Ranking antibody Fv variants against a CopY family transcriptional regulator

This site on a CopY family transcriptional regulator posed a mixed chemical problem. A loop carried arginine, glutamine, tyrosine and backbone groups available for hydrogen bonding, while the helices beside it offered both nonpolar surface and charged side chains. Covering such a surface strips water from polar groups, which is costly unless the binder supplies replacement partners. Every gain, loss and tie described here, like every structure, was estimated by computation rather than measured.

Target sequence: MASMADTQLNRALNHLGPLEGRIMRVVWEHRVEEPFSVRSVLARMPDLAYTTVMTTLARLADKGILTFTAATGRQPYRYRAAMTAGQFLIWSSRRDAQRMVERYGDLALAAFADRLDHLTAEQRERLQKLIDS

Starting Fv: VH: QVQLVQSGAEVKKPGASVKVSCKASGYTFTVYDMEWVRQAPRQGLEWMGEILPRNGNTRLNQKFKDRVTMTRDTSTSTVYMELSSLRSEDTAVYYCARDSRSKGFDYWGQGTLVTVSS VL: DIVMTQTPLSLSVTPGQPASISCRSSQSLVSDEGENLLYWYLHKPGQPPQLLIYEASNRDSGVPDRFSGSGSGTDFTLKISRVEAEDVGVYYCMQGVETPFTFGGGTKVEIK

Here is the predicted structure of the unmutated complex.
Amino acid sequence: MASMADTQLNRALNHLGPLEGRIMRVVWEHRVEEPFSVRSVLARMPDLAYTTVMTTLARLADKGILTFTAATGRQPYRYRAAMTAGQFLIWSSRRDAQRMVERYGDLALAAFADRLDHLTAEQRERLQKLIDS
Amino acid sequence: QVQLVQSGAEVKKPGASVKVSCKASGYTFTVYDMEWVRQAPRQGLEWMGEILPRNGNTRLNQKFKDRVTMTRDTSTSTVYMELSSLRSEDTAVYYCARDSRSKGFDYWGQGTLVTVSS
Amino acid sequence: DIVMTQTPLSLSVTPGQPASISCRSSQSLVSDEGENLLYWYLHKPGQPPQLLIYEASNRDSGVPDRFSGSGSGTDFTLKISRVEAEDVGVYYCMQGVETPFTFGGGTKVEIK
């Protein structure tokens, strides 16, 4: 049986591209020490090219999933997670709900309301914990 | 193949401004930094500054103070360097160069001669 | 600013003979991660500069193995084991430890 943390991680990764997900699994599982560089990721994924990792880390930073600091000189950027997998999942869910409302208007709201009417007791309890947190 | 193509030579009077362009192709423009280096006649190479095309952030050589501005246009993959209040000592060839920070400046533009004379 | 001093100012070399260029910095070029942030460029006549060596000792792609870089801290050397006609130009070292990035004064290599 998967833990709640493993379920959240897997759901968060489903919102990312395949390569982004491979990298963020390593990051969110703390399999690289923060702050990390392109070389830190390559040590865990030696099948990837340097340029591929560099591009992907830049994209994750552009999305706000990573933050980075520039070194004083020409040293590589140093990255860290801007949020946890759980926080990213909440952020992504909120963004996607907002997009649905923008695209479909009141029909999206009605669909969300219909789903709330059909929650199981277990689902209601989990939702209440998210609201109370 | 990576290419950096710069705008053509310019002749300017003292006090004017010049804006040199550098159009990149053959790689993902926003992933690499862009450096500007100049060479005055019978002089060595001089770093002027850099721009990060992803966000437009710059690091500038303070020697040029407020006279240099660097900008980019991601839709055309082009970087610009503008040098204002030109002096005769600003006569130089101006180069753009790509920088991944994993190596040095690995690809350079062909250079743009800027001549400042009365 | 970090001052970069190159010697000699020029070399006149018989083809096939070795050449050696020294670059000395006014302060250490060692990064926080232990790398020597020292770079070598060649500026051939009529061409833009080209990268030869990065981080003191690594050749860029396509650079012949007759070029080698060595040194650490403040003292660096570029060697050409057998100089060829295509190696003519001005060689520059550059430090990447802190802005402004600074170049050495250059070493002109000519064939006699």
């Amino acid at each position: 049986m998967a833990s709640m943390a493993d379920t959240q991680l897997n759901r968060a990764l489903n919102h990312l591209g395949p390569l982004e997900g491979r990298i963020m699994r390593v990051v969110w599982e703390h399999r690289v020490e923060e702050p990390f560089s392109v070389r830190s990721v390559l040590a865990r994924m030696p099948d990837l090219a340097y340029t591929t990792v560099m591009t992907t880390l830049a994209r994750l930073a552009d999305k706000g999933i990573l933050t980075f600091t520039a070194a004083t000189g020409r040293q590589p950027y140093r990255y860290r997670a801007a949020m946890t997998a759980g926080q990213f999942l909440i952020w992504s869910s909120r963004r996607d709900a907002q997009r649905m409302v923008e695209r479909y208007g009141d029909l999206a709201l009605a669909a969300f309301a219909d789903r709330l009417d059909h929650l199981t007791a277990e689902q209601r309890e989990r939702l209440q914990k998210l609201i109370d947190s | 193949q990576v290419q950096l193509v710069q705008s053509g030579a310019e002749v300017k009077k003292p006090g004017a401004s010049v804006k040199v362009s550098c159009k990149a192709s053959g790689y993902t423009f926003t992933v690499y930094d862009m450096e500007w280096v100049r060479q005055a006649p019978r002089q060595g190479l001089e770093w002027m500054g850099e721009i990060l095309p992803r966000n437009g952030n710059t690091r500038l050589n303070q020697k040029f103070k407020d006279r240099v501005t660097m900008t980019r246009d991601t839709s055309t993959s082009t970087v610009y360097m503008e040098l204002s209040s030109l002096r005769s000592e600003d006569t130089a060839v101006y180069y753009c160069a790509r920088d991944s920070r994993s190596k040095g400046f690995d690809y350079w533009g062909q250079g743009t001669l800027v001549t400042v004379s009365s | 600013d970090i001052v970069m001093t190159q010697t000699p100012l020029s070399l006149s070399v018989t083809p096939g003979q070795p050449a050696s260029i020294s670059c000395r910095s006014s302060q250490s070029l060692v990064s926080d991660e232990g790398e020597n942030l020292l770079y070598w460029y060649l500026h051939k006549p009529g061409q833009p500069p080209q990268l030869l060596i990065y981080e003191a000792s690594n050749r860029d792609s396509g650079v012949p193995d007759r070029f080698s870089g060595s040194g650490s801290g403040t003292d660096f050397t570029l060697k050409i084991s057998r100089v060829e006609a295509e190696d003519v130009g001005v060689y520059y070292c550059m430090q990447g430890v802190e802005t402004p990035f600074t170049f050495g004064g250059g070493t002109k290599v000519e064939i006699k």

HC and LC mark the antibody's heavy and light chains, and residues without either prefix belong to the target. Numbering is sequential along each chain and follows no antibody scheme. Each mutant was built on the current lead and compared with it.

In the starting model, HC D99 formed a salt bridge with target R74, and the CDR-L3 backbone hydrogen-bonded to the same loop. HC D33, HC L52 and HC R101 gathered around Y77. Over on the helix, HC V31 and HC Y32 rested against M54, and HC R54 paired with D62.

The first mutant, LC G to E at position 96 in CDR-L3, ranked level with the start. The glutamate kept glycine's backbone hydrogen bond to R74 and added packing and a salt bridge there. The pose shifted, and HC D33, HC E35 and HC E50 also paired with R74, but hydrogen bonds to Y77 and T72 and a contact with Q75 were lost. The gains and losses may have cancelled, and the change was not kept.

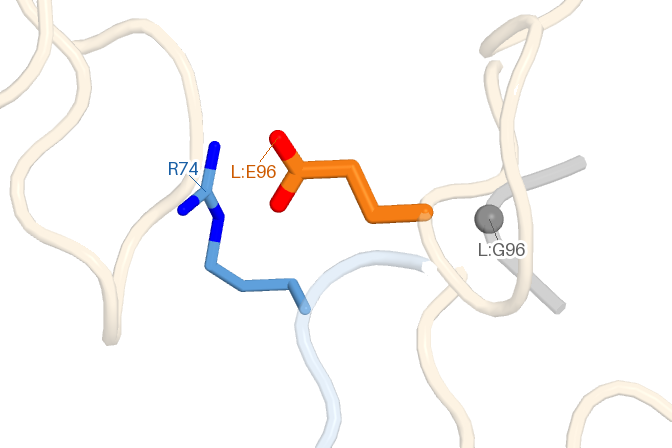
LC G to E at position 96 is shown near target R74, with the old side chain in gray, the new one in orange and target residues in blue. Dashes in these pictures mark polar contacts in a single prediction; the text follows the consensus of the predictions, so the two can differ.

HC R to G at position 101, in CDR-H3, was disfavored by the calculation. The arginine had lain against Y77, whereas glycine has no side chain to offer and makes a loop more flexible. The mutant could not be placed reliably on the target, so either explanation was tentative. The arginine stayed.

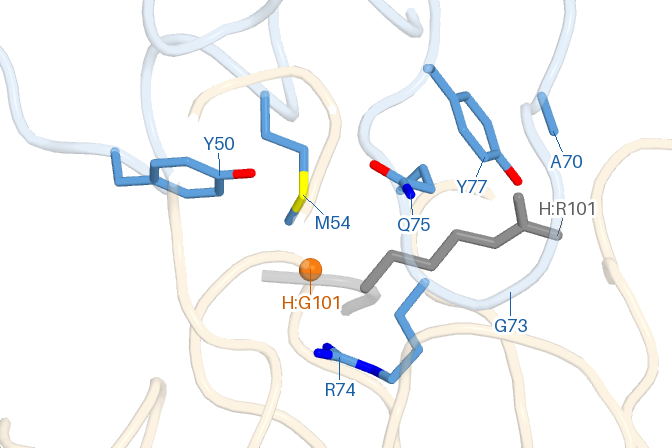
HC R to G at position 101 is shown with target residues including R74, Q75 and Y77.

In CDR-L1, LC L to T at position 37 left the ranking essentially unchanged. Leucine only grazed Q75, and the smaller, more polar threonine did the same, so there was probably little to gain or lose. The starting design remained the current lead.

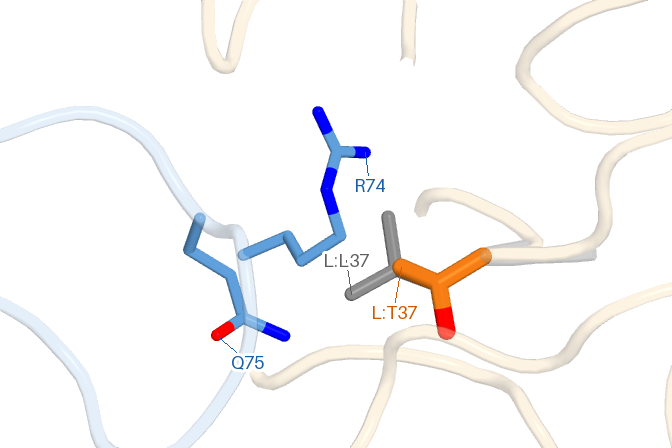
LC L to T at position 37 is shown beside target R74 and Q75.

The mutant with HC S to Y at position 102, in CDR-H3, ranked higher. Serine had touched Y50, while tyrosine reached both Y50 and R39, and LC E33 gained a hydrogen bond to S37. An aromatic ring sits well against other rings and against arginine's flat charged group, so broader packing was a plausible cause. This became the current lead.

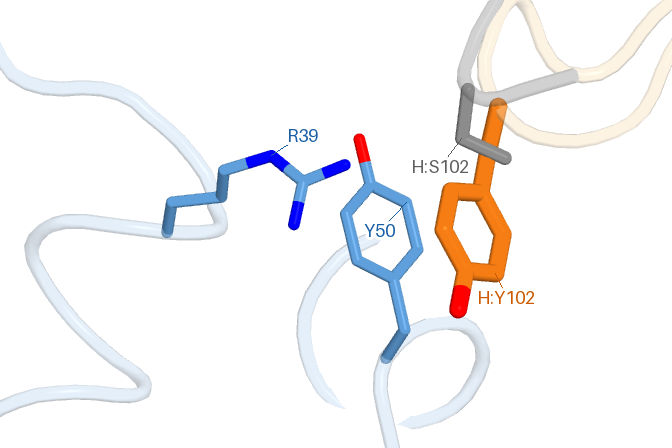
HC S to Y at position 102 is shown with target R39 and Y50.

LC T to D at position 99, in CDR-L3, was neutral in the calculation. Threonine had made no consistent contact, and aspartate accepted a hydrogen bond from the G73 backbone. That bond may only have repaid the cost of taking water away from a carboxylate. The current lead was unchanged.

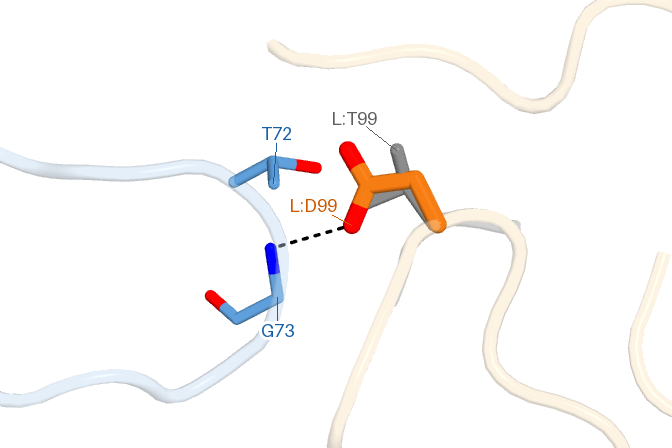
LC T to D at position 99 is shown near target T72 and G73.

Changing LC Y to L at position 39, in CDR-L1, gave about the same rank. Tyrosine had hydrogen-bonded to R74 and leaned against it, while leucine hardly reached it. LC E35 also lost its contact with target R39. The contacts did not explain why these losses cost so little, and the tyrosine was retained.

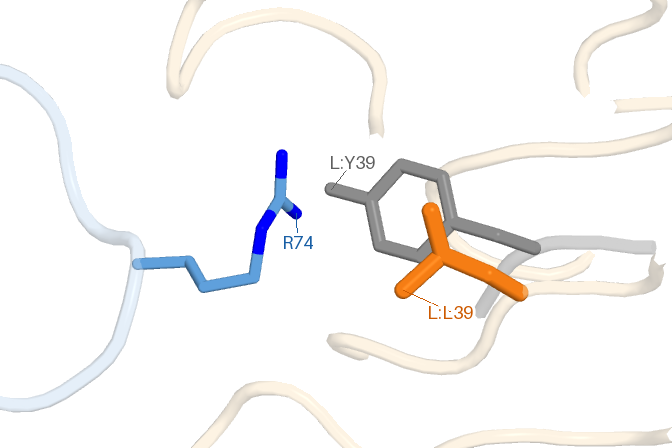
LC Y to L at position 39 is shown next to target R74.

HC K to E at position 103, a charge reversal in CDR-H3, was neither favored nor disfavored. Lysine had been at the fringe of R74, and glutamate hydrogen-bonded to that residue through its own backbone. The new side chain formed no salt bridge, which may be why its charge mattered little. The change was set aside.

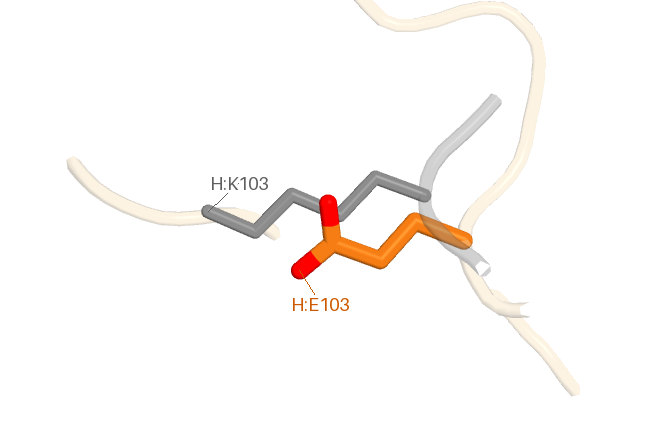
HC K to E at position 103 is shown with no target residue close enough to draw.

LC F to A at position 101, in CDR-L3, was favored by the calculation. Phenylalanine had covered G73 and R74, and alanine made no lasting contact. With the ring gone, R74 left LC Y39 and formed salt bridges with HC E35 and HC E50, although it also came near the positive HC R59. The ring had probably obstructed access to those acids. The same bridges had brought no net gain in the first mutant, so their setting presumably mattered too. Alanine joined HC Y102 in the current lead.

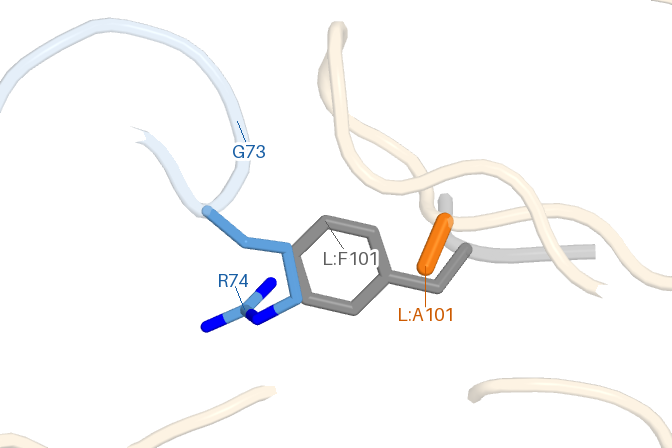
LC F to A at position 101 is shown with target G73 and R74.

On that background, HC R to N at position 101 ranked lower. The arginine had by now been hydrogen-bonding to the backbone of A71, G73 and Q75 and lying against R74 and Y77, despite the like charge of R74. Asparagine merely brushed Y50, R74 and Y77. Elsewhere, contacts with M54 and Q75 were lost and one with P76 appeared. Together with the glycine result, this suggested a need for arginine's reach and hydrogen bond donors, and it was kept.

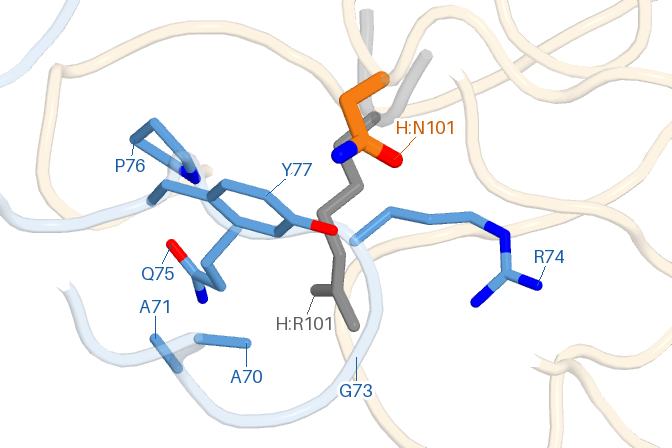
HC R to N at position 101 is shown with target loop residues including A71, G73, R74, Q75 and Y77.

A double mutant, HC V to I at position 31 in CDR-H1 with LC D to S at position 32 in CDR-L1, tied with the current lead. Isoleucine sat against T55 and A58 just as valine had. Serine preserved the backbone hydrogen bond to Q75 and added another through its side chain, perhaps worth little more than a bond to water. Neither change was carried forward.

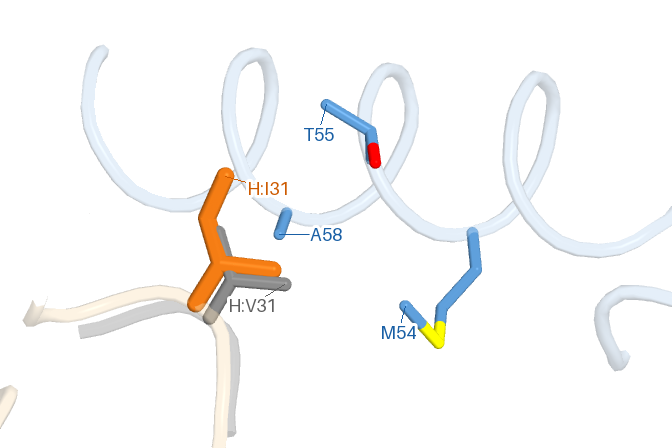
HC V to I at position 31 is shown with target M54, T55 and A58.

LC G to D at position 96 was disfavored. Like the earlier glutamate, aspartate kept the backbone bond to R74 and added a salt bridge, and it pressed against G73 and R74. Other binder residues gained packing on the loop, but HC E35 and HC E50 lost their bridges to R74, and HC R59 lost its bond to A71. This acid seemed to compete with established partners of R74, whereas glutamate had been tested before those pairings existed. Glycine stayed.

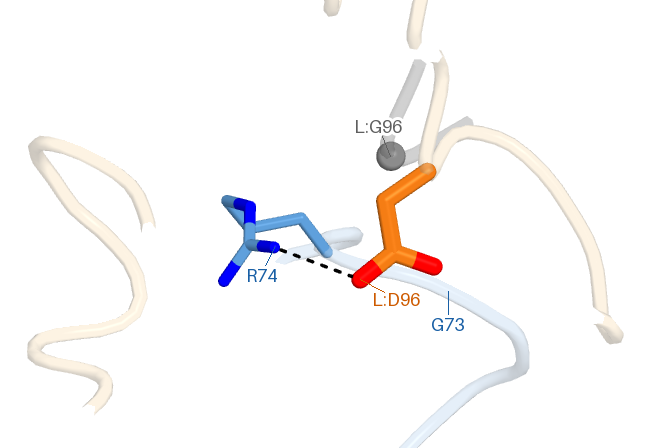
LC G to D at position 96 is shown beside target G73 and R74.

With HC D to Y at position 99, in CDR-H3, the design ranked far lower. Tyrosine lay against R74 and hydrogen-bonded to its backbone, but the aspartate's salt bridge was gone. So were the bonds from HC D33 to Y77 and from HC R59 to A71. Losing the charge and adding bulk probably outweighed any relief from HC R59 no longer being near R74. The current lead kept its aspartate.

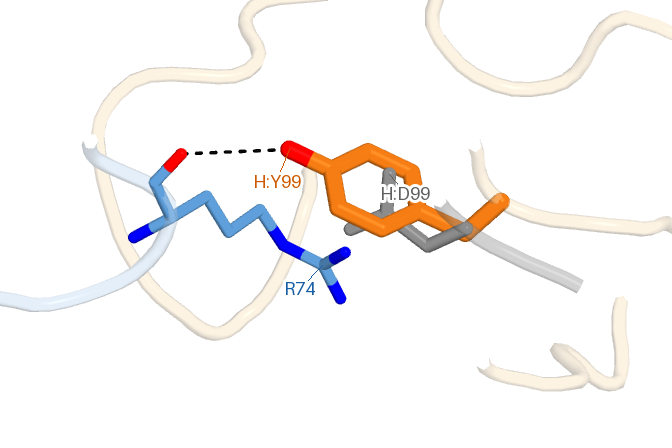
HC D to Y at position 99 is shown with target R74.

Combining HC R to Y at position 54 in CDR-H2 with LC D to H at position 32 lowered the rank. Arginine had paired with D62 and touched F68, while tyrosine contacted A61, D62 and F68 and bonded to the A61 backbone. Histidine kept the backbone bond to Q75, added a side-chain bond, and nestled against Q75, P76 and R78. The lost salt bridge was a reasonable suspect, but so was removing an acid near a positively charged loop. Neither change was tested alone, and both were dropped.

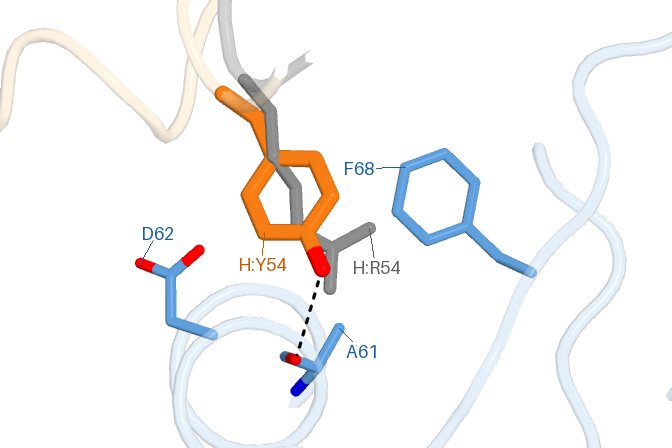
HC R to Y at position 54 is shown with target A61, D62 and F68.

On its own, HC V to I at position 31 made no appreciable difference to the ranking. Both side chains met T55 and A58, so the extra carbon found no new partner. This also suggested that the LC serine in the earlier pair had been close to neutral. Valine remained.

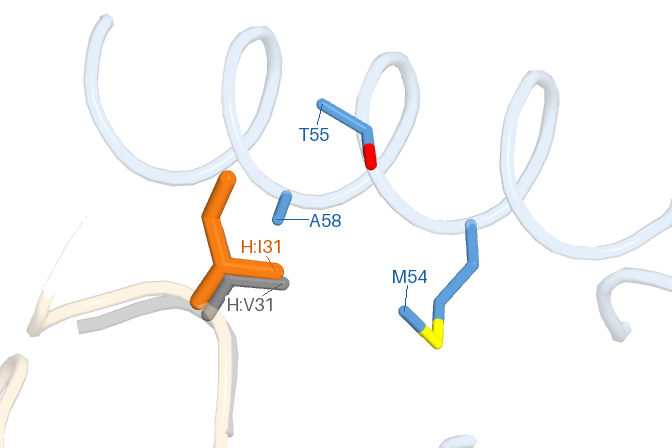
HC V to I at position 31 is shown alongside target M54, T55 and A58.

HC R to Y at position 59 in CDR-H2, together with LC T to D at position 99, was favored by the calculation. The arginine had bonded to the A71 and G73 backbone while holding a positive charge near R74, and tyrosine only skimmed A70. At LC position 99, threonine's hydrogen bond to G73 in this background gave way to a salt bridge with R74. HC E35 also gained packing against R74, as did HC R101 against Q75. A more negative environment for R74 was the likely benefit. The aspartate alone had been neutral on an earlier lead and the tyrosine was never isolated, so the credit could not be divided. Both entered the current lead.

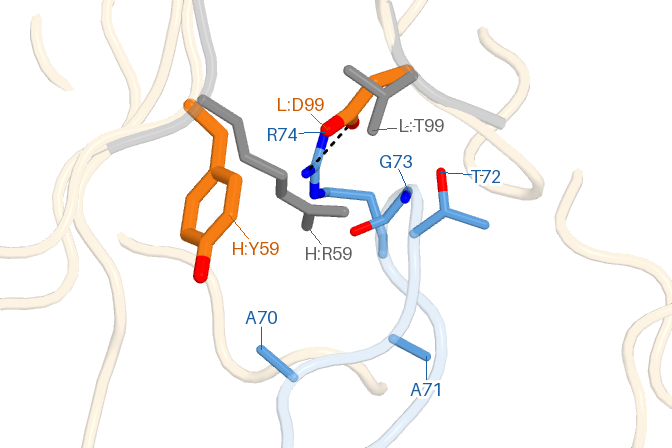
HC R to Y at position 59 and LC T to D at position 99 are shown with target A70 through R74.

The mutant carrying HC V to Q at position 31 and HC S to F at position 100, in CDR-H3, was strongly disfavored. Glutamine retained valine's contacts with T55 and A58, and phenylalanine extended serine's contact with M54 to include Y50. Although LC E33 gained a contact with P76, HC E35 and HC F105 no longer packed against R74, nor HC R101 against Q75. The ring may have disturbed CDR-H3, or the polar glutamine may have suited the helix poorly. The two effects could not be separated, and neither change was kept.

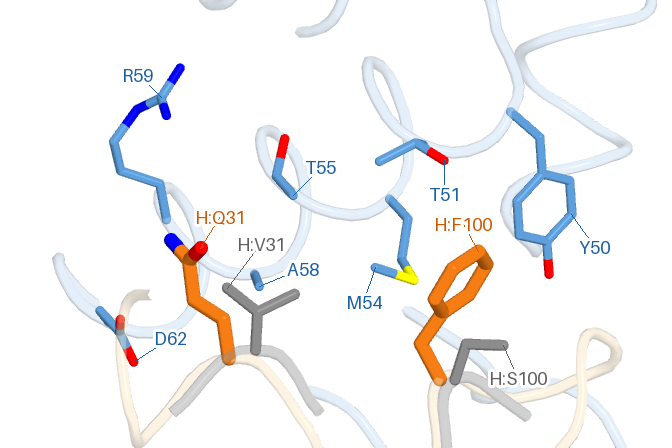
HC V to Q at position 31 and HC S to F at position 100 are shown with target residues including Y50, M54, T55 and A58.

The best design overall carried HC Y59, HC Y102, LC D99 and LC A101. It ranked far higher than the start, and its interface was predicted with moderate confidence.

Best Fv: VH: QVQLVQSGAEVKKPGASVKVSCKASGYTFTVYDMEWVRQAPRQGLEWMGEILPRNGNTYLNQKFKDRVTMTRDTSTSTVYMELSSLRSEDTAVYYCARDSRYKGFDYWGQGTLVTVSS VL: DIVMTQTPLSLSVTPGQPASISCRSSQSLVSDEGENLLYWYLHKPGQPPQLLIYEASNRDSGVPDRFSGSGSGTDFTLKISRVEAEDVGVYYCMQGVEDPATFGGGTKVEIK

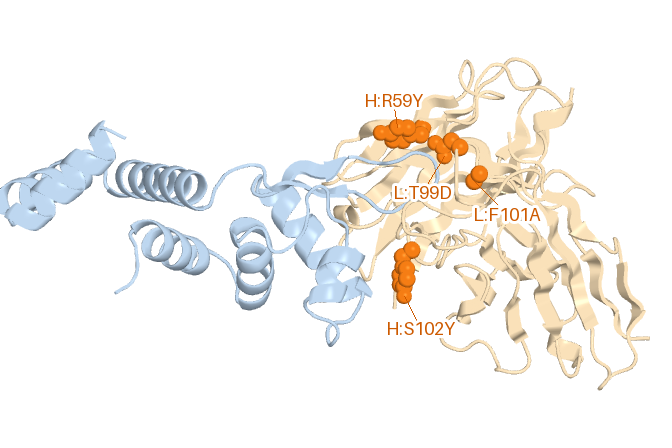
The whole complex is shown with the target in pale blue, the binder in pale orange and the side chains that differ from the start as orange spheres.

Above all, the predictions favored an accessible acidic pocket for target R74, formed by HC E35, HC E50, HC D99 and LC D99. That arrangement went with a small side chain at LC position 101, an uncharged one at HC position 59, and glycine at LC position 96 bonding backbone to backbone. They also favored arginine at HC position 101 to reach the loop backbone and Y77, and tyrosine at HC position 102 against R39 and Y50. Around this core, the best model paired LC E33, LC E35 and LC E55 with R39, and HC R54 with D62.

The calculations argued against shortening HC R101, replacing HC D99 with a bulky neutral residue, or adding an acid at LC position 96 once the pocket had formed. They also disfavored HC Y54 with LC H32, and HC Q31 with HC F100, though only as pairs. Extra contacts were a poor guide by themselves, and predicted binding was best served by giving R74 room to reach its acidic partners while preserving the hold on the loop around it.